Residue replacements in a nanobody against an XRE family regulator

The target was an XRE family transcriptional regulator from Bacteroidota: MDIQMEIFLKLLETVHFNQSEFARIVGKPPERVSEWKNGKHLPSFKQLLVMADKLGYNLNVELVKQRKIKKA

The starting nanobody, numbered sequentially along its chain, was: QVQLQESGGGLVQPGGSLTLSCAASGYWSRILVIGWFRQAPGKENEGVAAINKRLGTLTYADSVKGRFTISRDNAKDTVYLRMNSLKPEDTAIYYCASLAYDTRLGRNRDYWGQGTQVTVSS

Predicted starting complex, target first:
Amino acid sequence: MDIQMEIFLKLLETVHFNQSEFARIVGKPPERVSEWKNGKHLPSFKQLLVMADKLGYNLNVELVKQRKIKKA
Amino acid sequence: QVQLQESGGGLVQPGGSLTLSCAASGYWSRILVIGWFRQAPGKENEGVAAINKRLGTLTYADSVKGRFTISRDNAKDTVYLRMNSLKPEDTAIYYCASLAYDTRLGRNRDYWGQGTQVTVSS
């Protein structure tokens, strides 16, 4: 799953997946929210930050070092 | 192919309890989110409780926190809503709904049950 979709679903979870309430709070048309839900389009990171802010949340991003797997 | 079948609605007195069931036969593994919505007469549809299956997190509307519990039985492809301390304002049609990946469309899609009536009155 794309990270943008994962973040979007977490944001939608804050209003208990009520799409109409979500659209109203973040100031987007309901059609746009439907397109994000079905994966036709993904919100940009800038859009995710703005929507999180309108919902009362901060988005924090961290880099976590991956474990390297090498043939011995 | 995809079906949501709700059951467990009915008439109950204030303070009573009911448990709703929703069987999601045929696509359980493709479900991203599954939960319950309700619609009272003359009111907008509202989210009640849901499970994010990928993350394992649960969410509840503030109006039902502490009284309702959502749970799942993965062996039966079923989600439950246990409703305790029911109030007249809980009277509504309750819908099971899911967001799931549809392999034929190649994208996510909403699936809704037909609804089950819960009536809380003396």

All structures and outcomes described here were computed, and none was measured in an experiment.

The first design combined V33Y in CDR1 with T59N in CDR2, and was a better predicted binder than the start. The binder's V33 had touched only target F17, whereas the larger tyrosine also reached L9 and L12 and hydrogen-bonded to K37. N59 kept the hydrogen bond to target H16 but lost F17 and the bond to the E13 backbone. The tyrosine's reach plausibly helped, although the replacements were not separated. Both were carried forward as the running best.

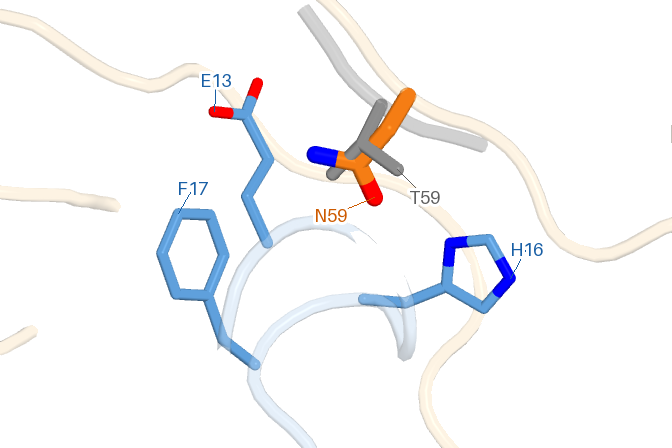
T59N beside target E13, H16 and F17, with the old side chain gray, the new one orange and target residues blue. Here and below, any dashes link polar atoms that lie close in one sampled model; the text follows the consensus of the predictions, so the two can differ.

With L55W and N59K, both in CDR2, predicted binding was greatly reduced. Tryptophan lay against target K10 as leucine had, finding no new partner for its bulk. Lysine stayed against target E13 and H16 but lost the hydrogen bond to H16, a possible cost.

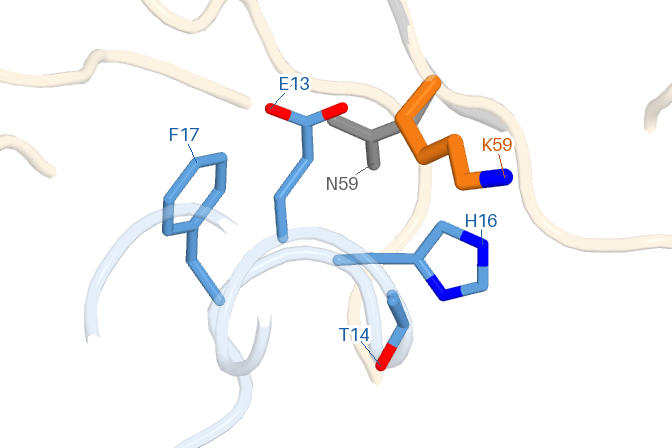
N59K with target E13, T14, H16 and F17.

Y33R came out far behind in the prediction, and the complex could not be modelled reliably. Tyrosine had rested on target L9, L12 and F17. Arginine would bring a positive charge to this hydrophobic patch and close to target K37, which probably suited neither.

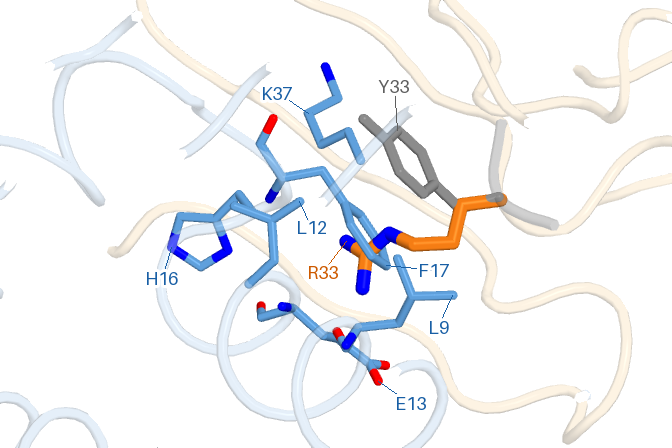
Y33R overlaid on the earlier pose, with target L9, L12, F17 and K37.

Y33D also gave a much poorer predicted binder, with no dependable placement on the target. Aspartate might in principle pair with target K37, but it is short and costly to remove from water. The failure of both charges suggested that covering the hydrophobic patch mattered more.

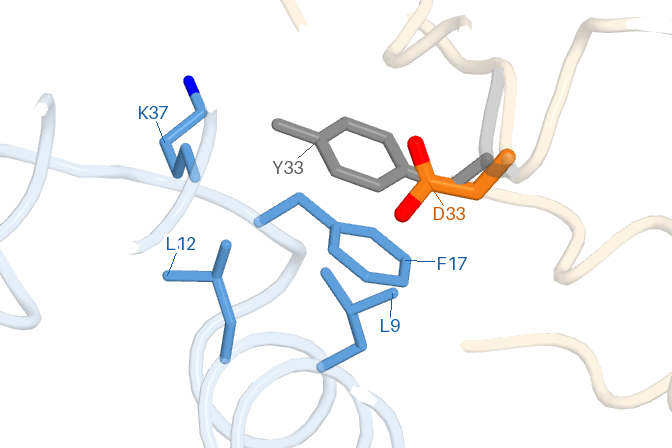
Y33D overlaid on the earlier pose, with target L9, L12, F17 and K37.

The CDR1 pair L32T and Y33I reduced predicted binding. Threonine touched target M1 in place of L9. Isoleucine kept target L9 and F17 but missed L12 and could not hydrogen-bond to K37. Hydrophobic character alone may have been insufficient at position 33, though L32T could have shared the cost.

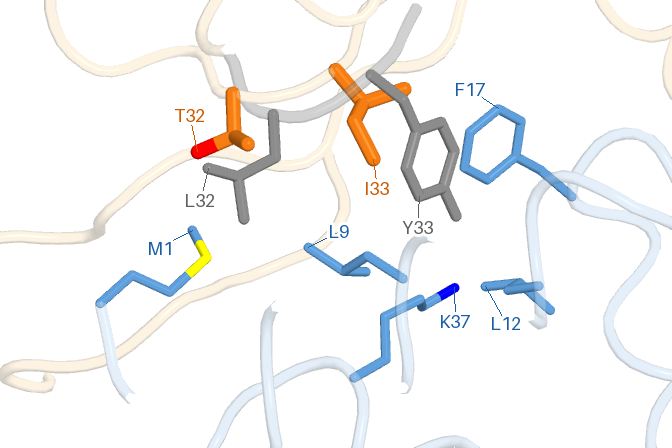
Y33I and L32T with target M1, L9, L12, F17 and K37.

A design carrying Y33S and R54S fell far behind in the prediction, and its pose was uncertain. Serine is probably too small to cover the patch beneath the binder's Y33. In CDR2, R54 had touched target M1 and formed a salt bridge with E6. This design could not separate the two effects.

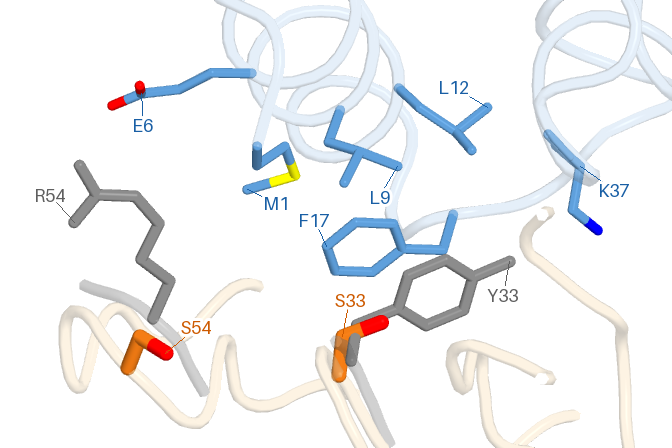
Y33S and R54S overlaid on the earlier pose, with target M1, E6, L9, L12, F17 and K37.

R107P in CDR3 sharply reduced predicted binding and left no trustworthy model of the complex. Arginine had rested against target N38, while the neighboring binder residue N108 bonded to the backbone of target K37 and N38. Proline restricts backbone shape and may have distorted this stretch of loop.

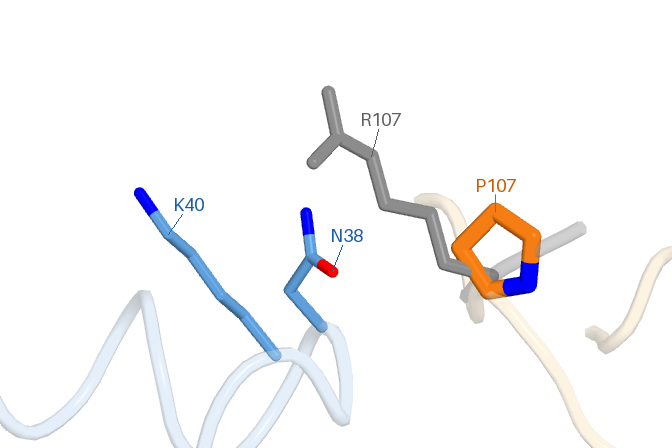
R107P with target N38 and K40.

L32F with N59G made a far poorer predicted binder. Phenylalanine kept target L9 and added M1. Glycine, having no side chain, only grazed target H16, giving up both the hydrogen bond to it and the contact with E13. That loss offered the likelier explanation, although neither replacement was tried alone.

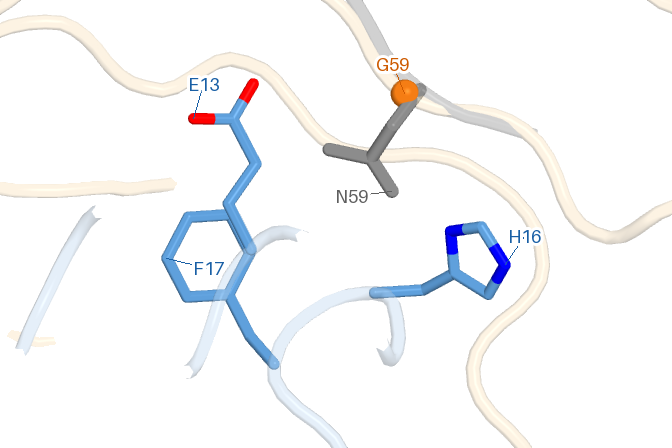
N59G with target E13, H16 and F17.

When Y33R was combined with A50P in CDR2, predicted binding was again greatly reduced, and no reliable pose emerged. The binder's A50 had sat against target F17, one of the residues beneath Y33. Because Y33R alone had already been very damaging, the result said little about the proline.

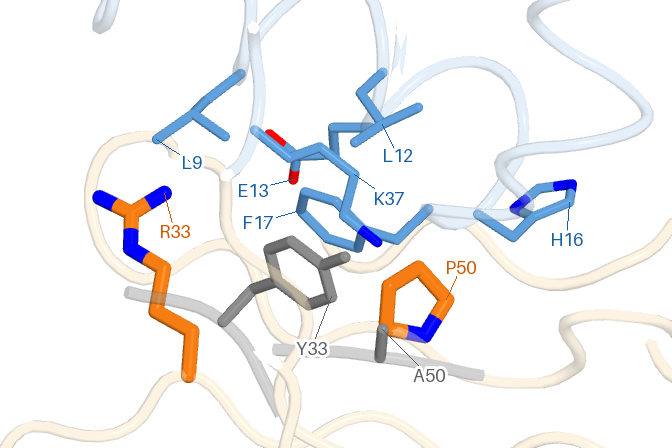
Y33R and A50P overlaid on the earlier pose, with target L9, L12, F17 and K37.

Y33V, together with R104E in CDR3, came out behind in the prediction. Valine again touched only target F17, surrendering L9, L12 and the hydrogen bond to K37. Binder position 104 made no lasting contact with either charge. The shrinking side chain at 33 was the more direct explanation, though the charge reversal could have mattered too.

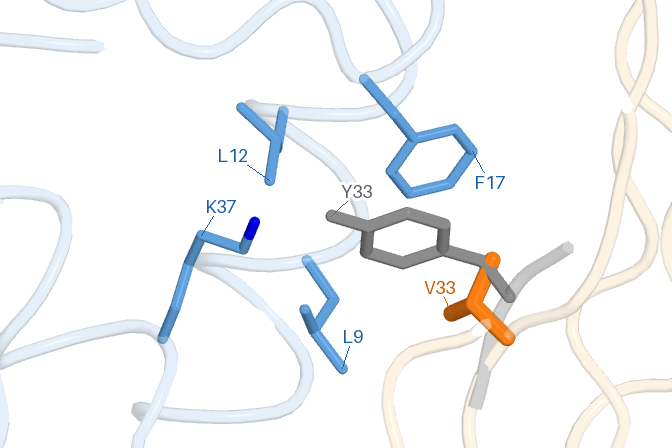
Y33V with target L9, L12, F17 and K37.

Predicted binding fell steeply with Y33D and L55I, and the nanobody could not be placed with confidence. The binder's L55 had lain against target K10, but any effect of isoleucine's different branching was masked by Y33D, which had caused a similar drop alone.

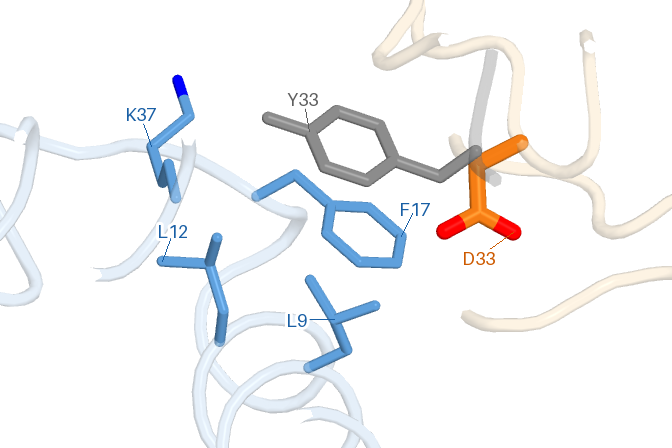
Y33D overlaid on the earlier pose, with target L9, L12, F17 and K37.

The design with Y33F and N59I was a much poorer predicted binder, with an unresolved pose. Phenylalanine retains the ring but lacks the hydroxyl that bonded to target K37, and isoleucine cannot replace asparagine's hydrogen bond to target H16. These polar links may have helped position the nanobody, but their separate importance remained unknown.

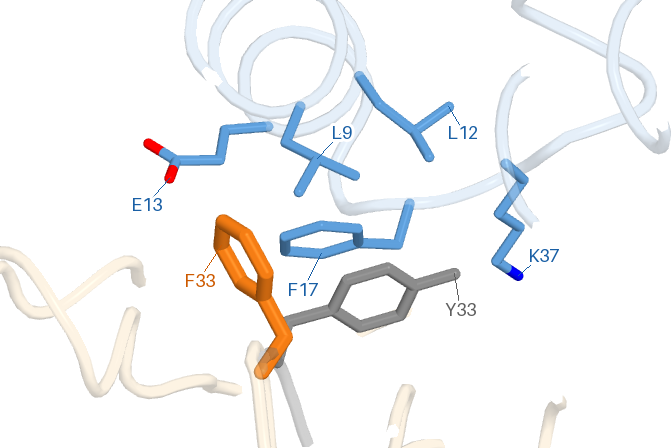
Y33F with target L9, L12, E13, F17 and K37.

L32M and L55E together reduced predicted binding. Methionine contacted target M1 instead of L9. Glutamate formed a salt bridge with target K10 but also lay near the like-charged E6, which may have offset the attraction. Meanwhile, the binder's Y33 traded target L12 and K37 for E13, so the cost could have arisen in either loop.

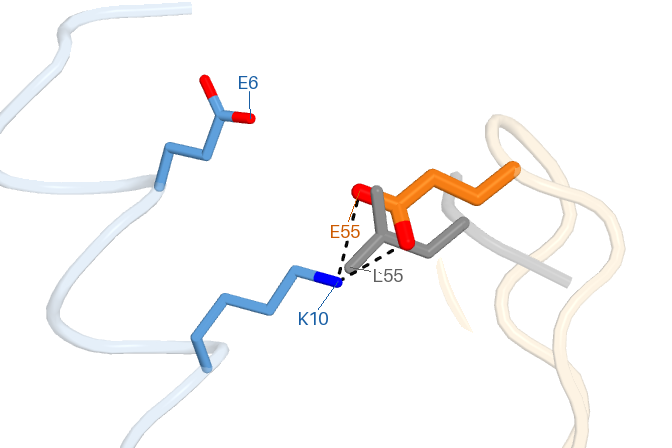
L55E with target E6 and K10.

T57S in CDR2 left predicted binding essentially unchanged. Serine hydrogen-bonded to target E13 just as threonine had, suggesting that the hydroxyl did the work and the methyl group added little. The running best kept threonine.

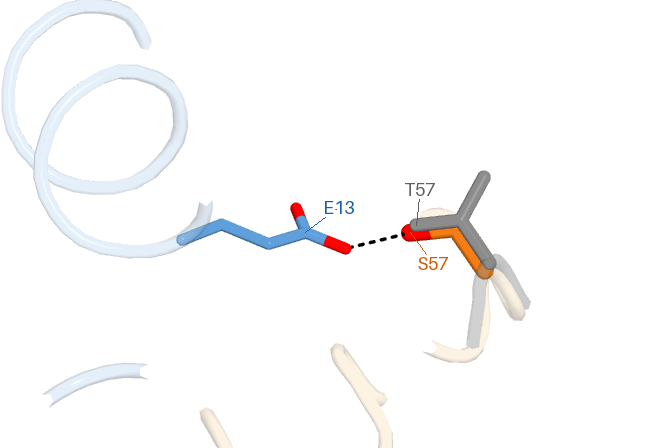
T57S with target E13.

A50P alone came out far behind in the prediction and yielded no convincing pose. Alanine had offered a small nonpolar surface to target F17. Proline may have crowded that contact or, lacking a backbone NH, disturbed the strand leading into CDR2.

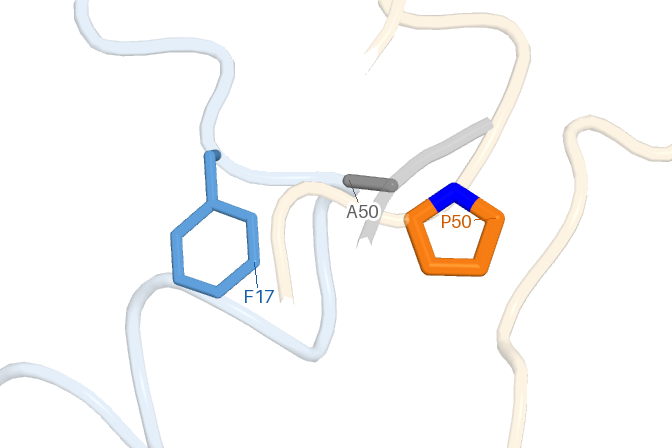
A50P overlaid on the earlier pose, with target F17.

With R54A, predicted binding was improved. Alanine kept the contact with target M1 and gave up the salt bridge to E6. Nearby, the binder's L55 now lay against target E6, N52 reached F17 but lost its hydrogen bond to E13, and N59 bonded to the E13 backbone. Exposed salt bridges often contribute little, and removing the long arginine may have let CDR2 settle differently. In hindsight, this pointed to Y33S as the likelier problem in the serine pair. R54A joined the running best.

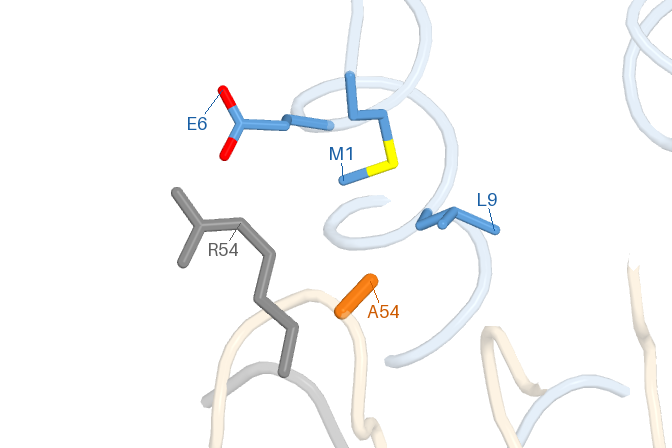
R54A with target M1, E6 and L9.

N59T and R107Y, made on that new background, gave a better predicted binder. The restored threonine kept the hydrogen bonds to target H16 and the E13 backbone and added contact with F17, while the binder's Y60 regained a backbone bond to H16. Tyrosine at 107 rested on target K40 as well as N38. Its neutral ring may suit a lysine neighbor better than a positive arginine does. Neither replacement could be credited alone, and both were kept.

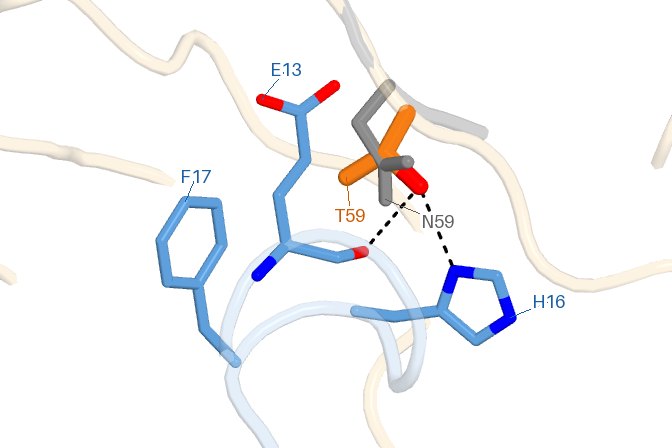
N59T with target E13, H16 and F17.

This design was the overall best and a far better predicted binder than the start, with a confidently modelled interface. Its net replacements were V33Y, R54A and R107Y.

Its sequence was: QVQLQESGGGLVQPGGSLTLSCAASGYWSRILYIGWFRQAPGKENEGVAAINKALGTLTYADSVKGRFTISRDNAKDTVYLRMNSLKPEDTAIYYCASLAYDTRLGYNRDYWGQGTQVTVSS

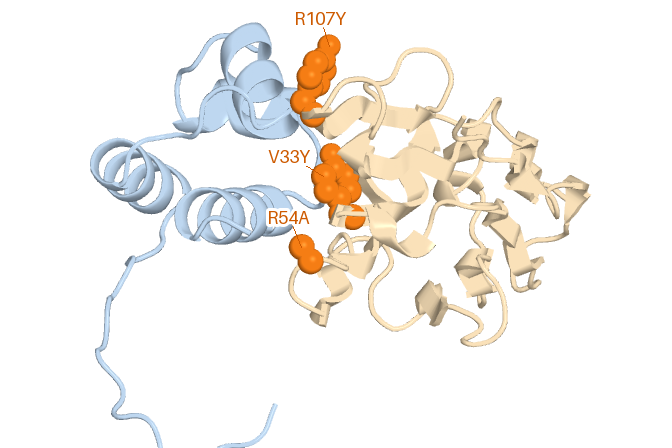
The final complex, with the target pale blue, the binder pale orange and side chains that differ from the start as orange spheres.

For this target, the predictions favored tyrosine at binder position 33, covering target L9, L12 and F17 while hydrogen-bonding to K37. Leucine at 32 and alanine at 50 bordered the same hydrophobic patch. In CDR2, they favored a hydroxyl at 57 for target E13 and a compact polar residue at 59, threonine in the best design, for H16. Alanine was preferred to arginine at 54, and leucine remained at 55 against target E6 and K10. In CDR3, the favored design placed Y107 on target N38 and K40, with the unvaried N108 and D110 holding the K37 and N38 region through hydrogen bonds and a salt bridge.

The predictions argued against charged or small residues at 33, proline at 50 or 107 and, less directly, side chains at 59 that lost the bond to target H16. A salt bridge was no guarantee of better predicted binding, which tended to follow broad packing supported by well-placed hydrogen bonds.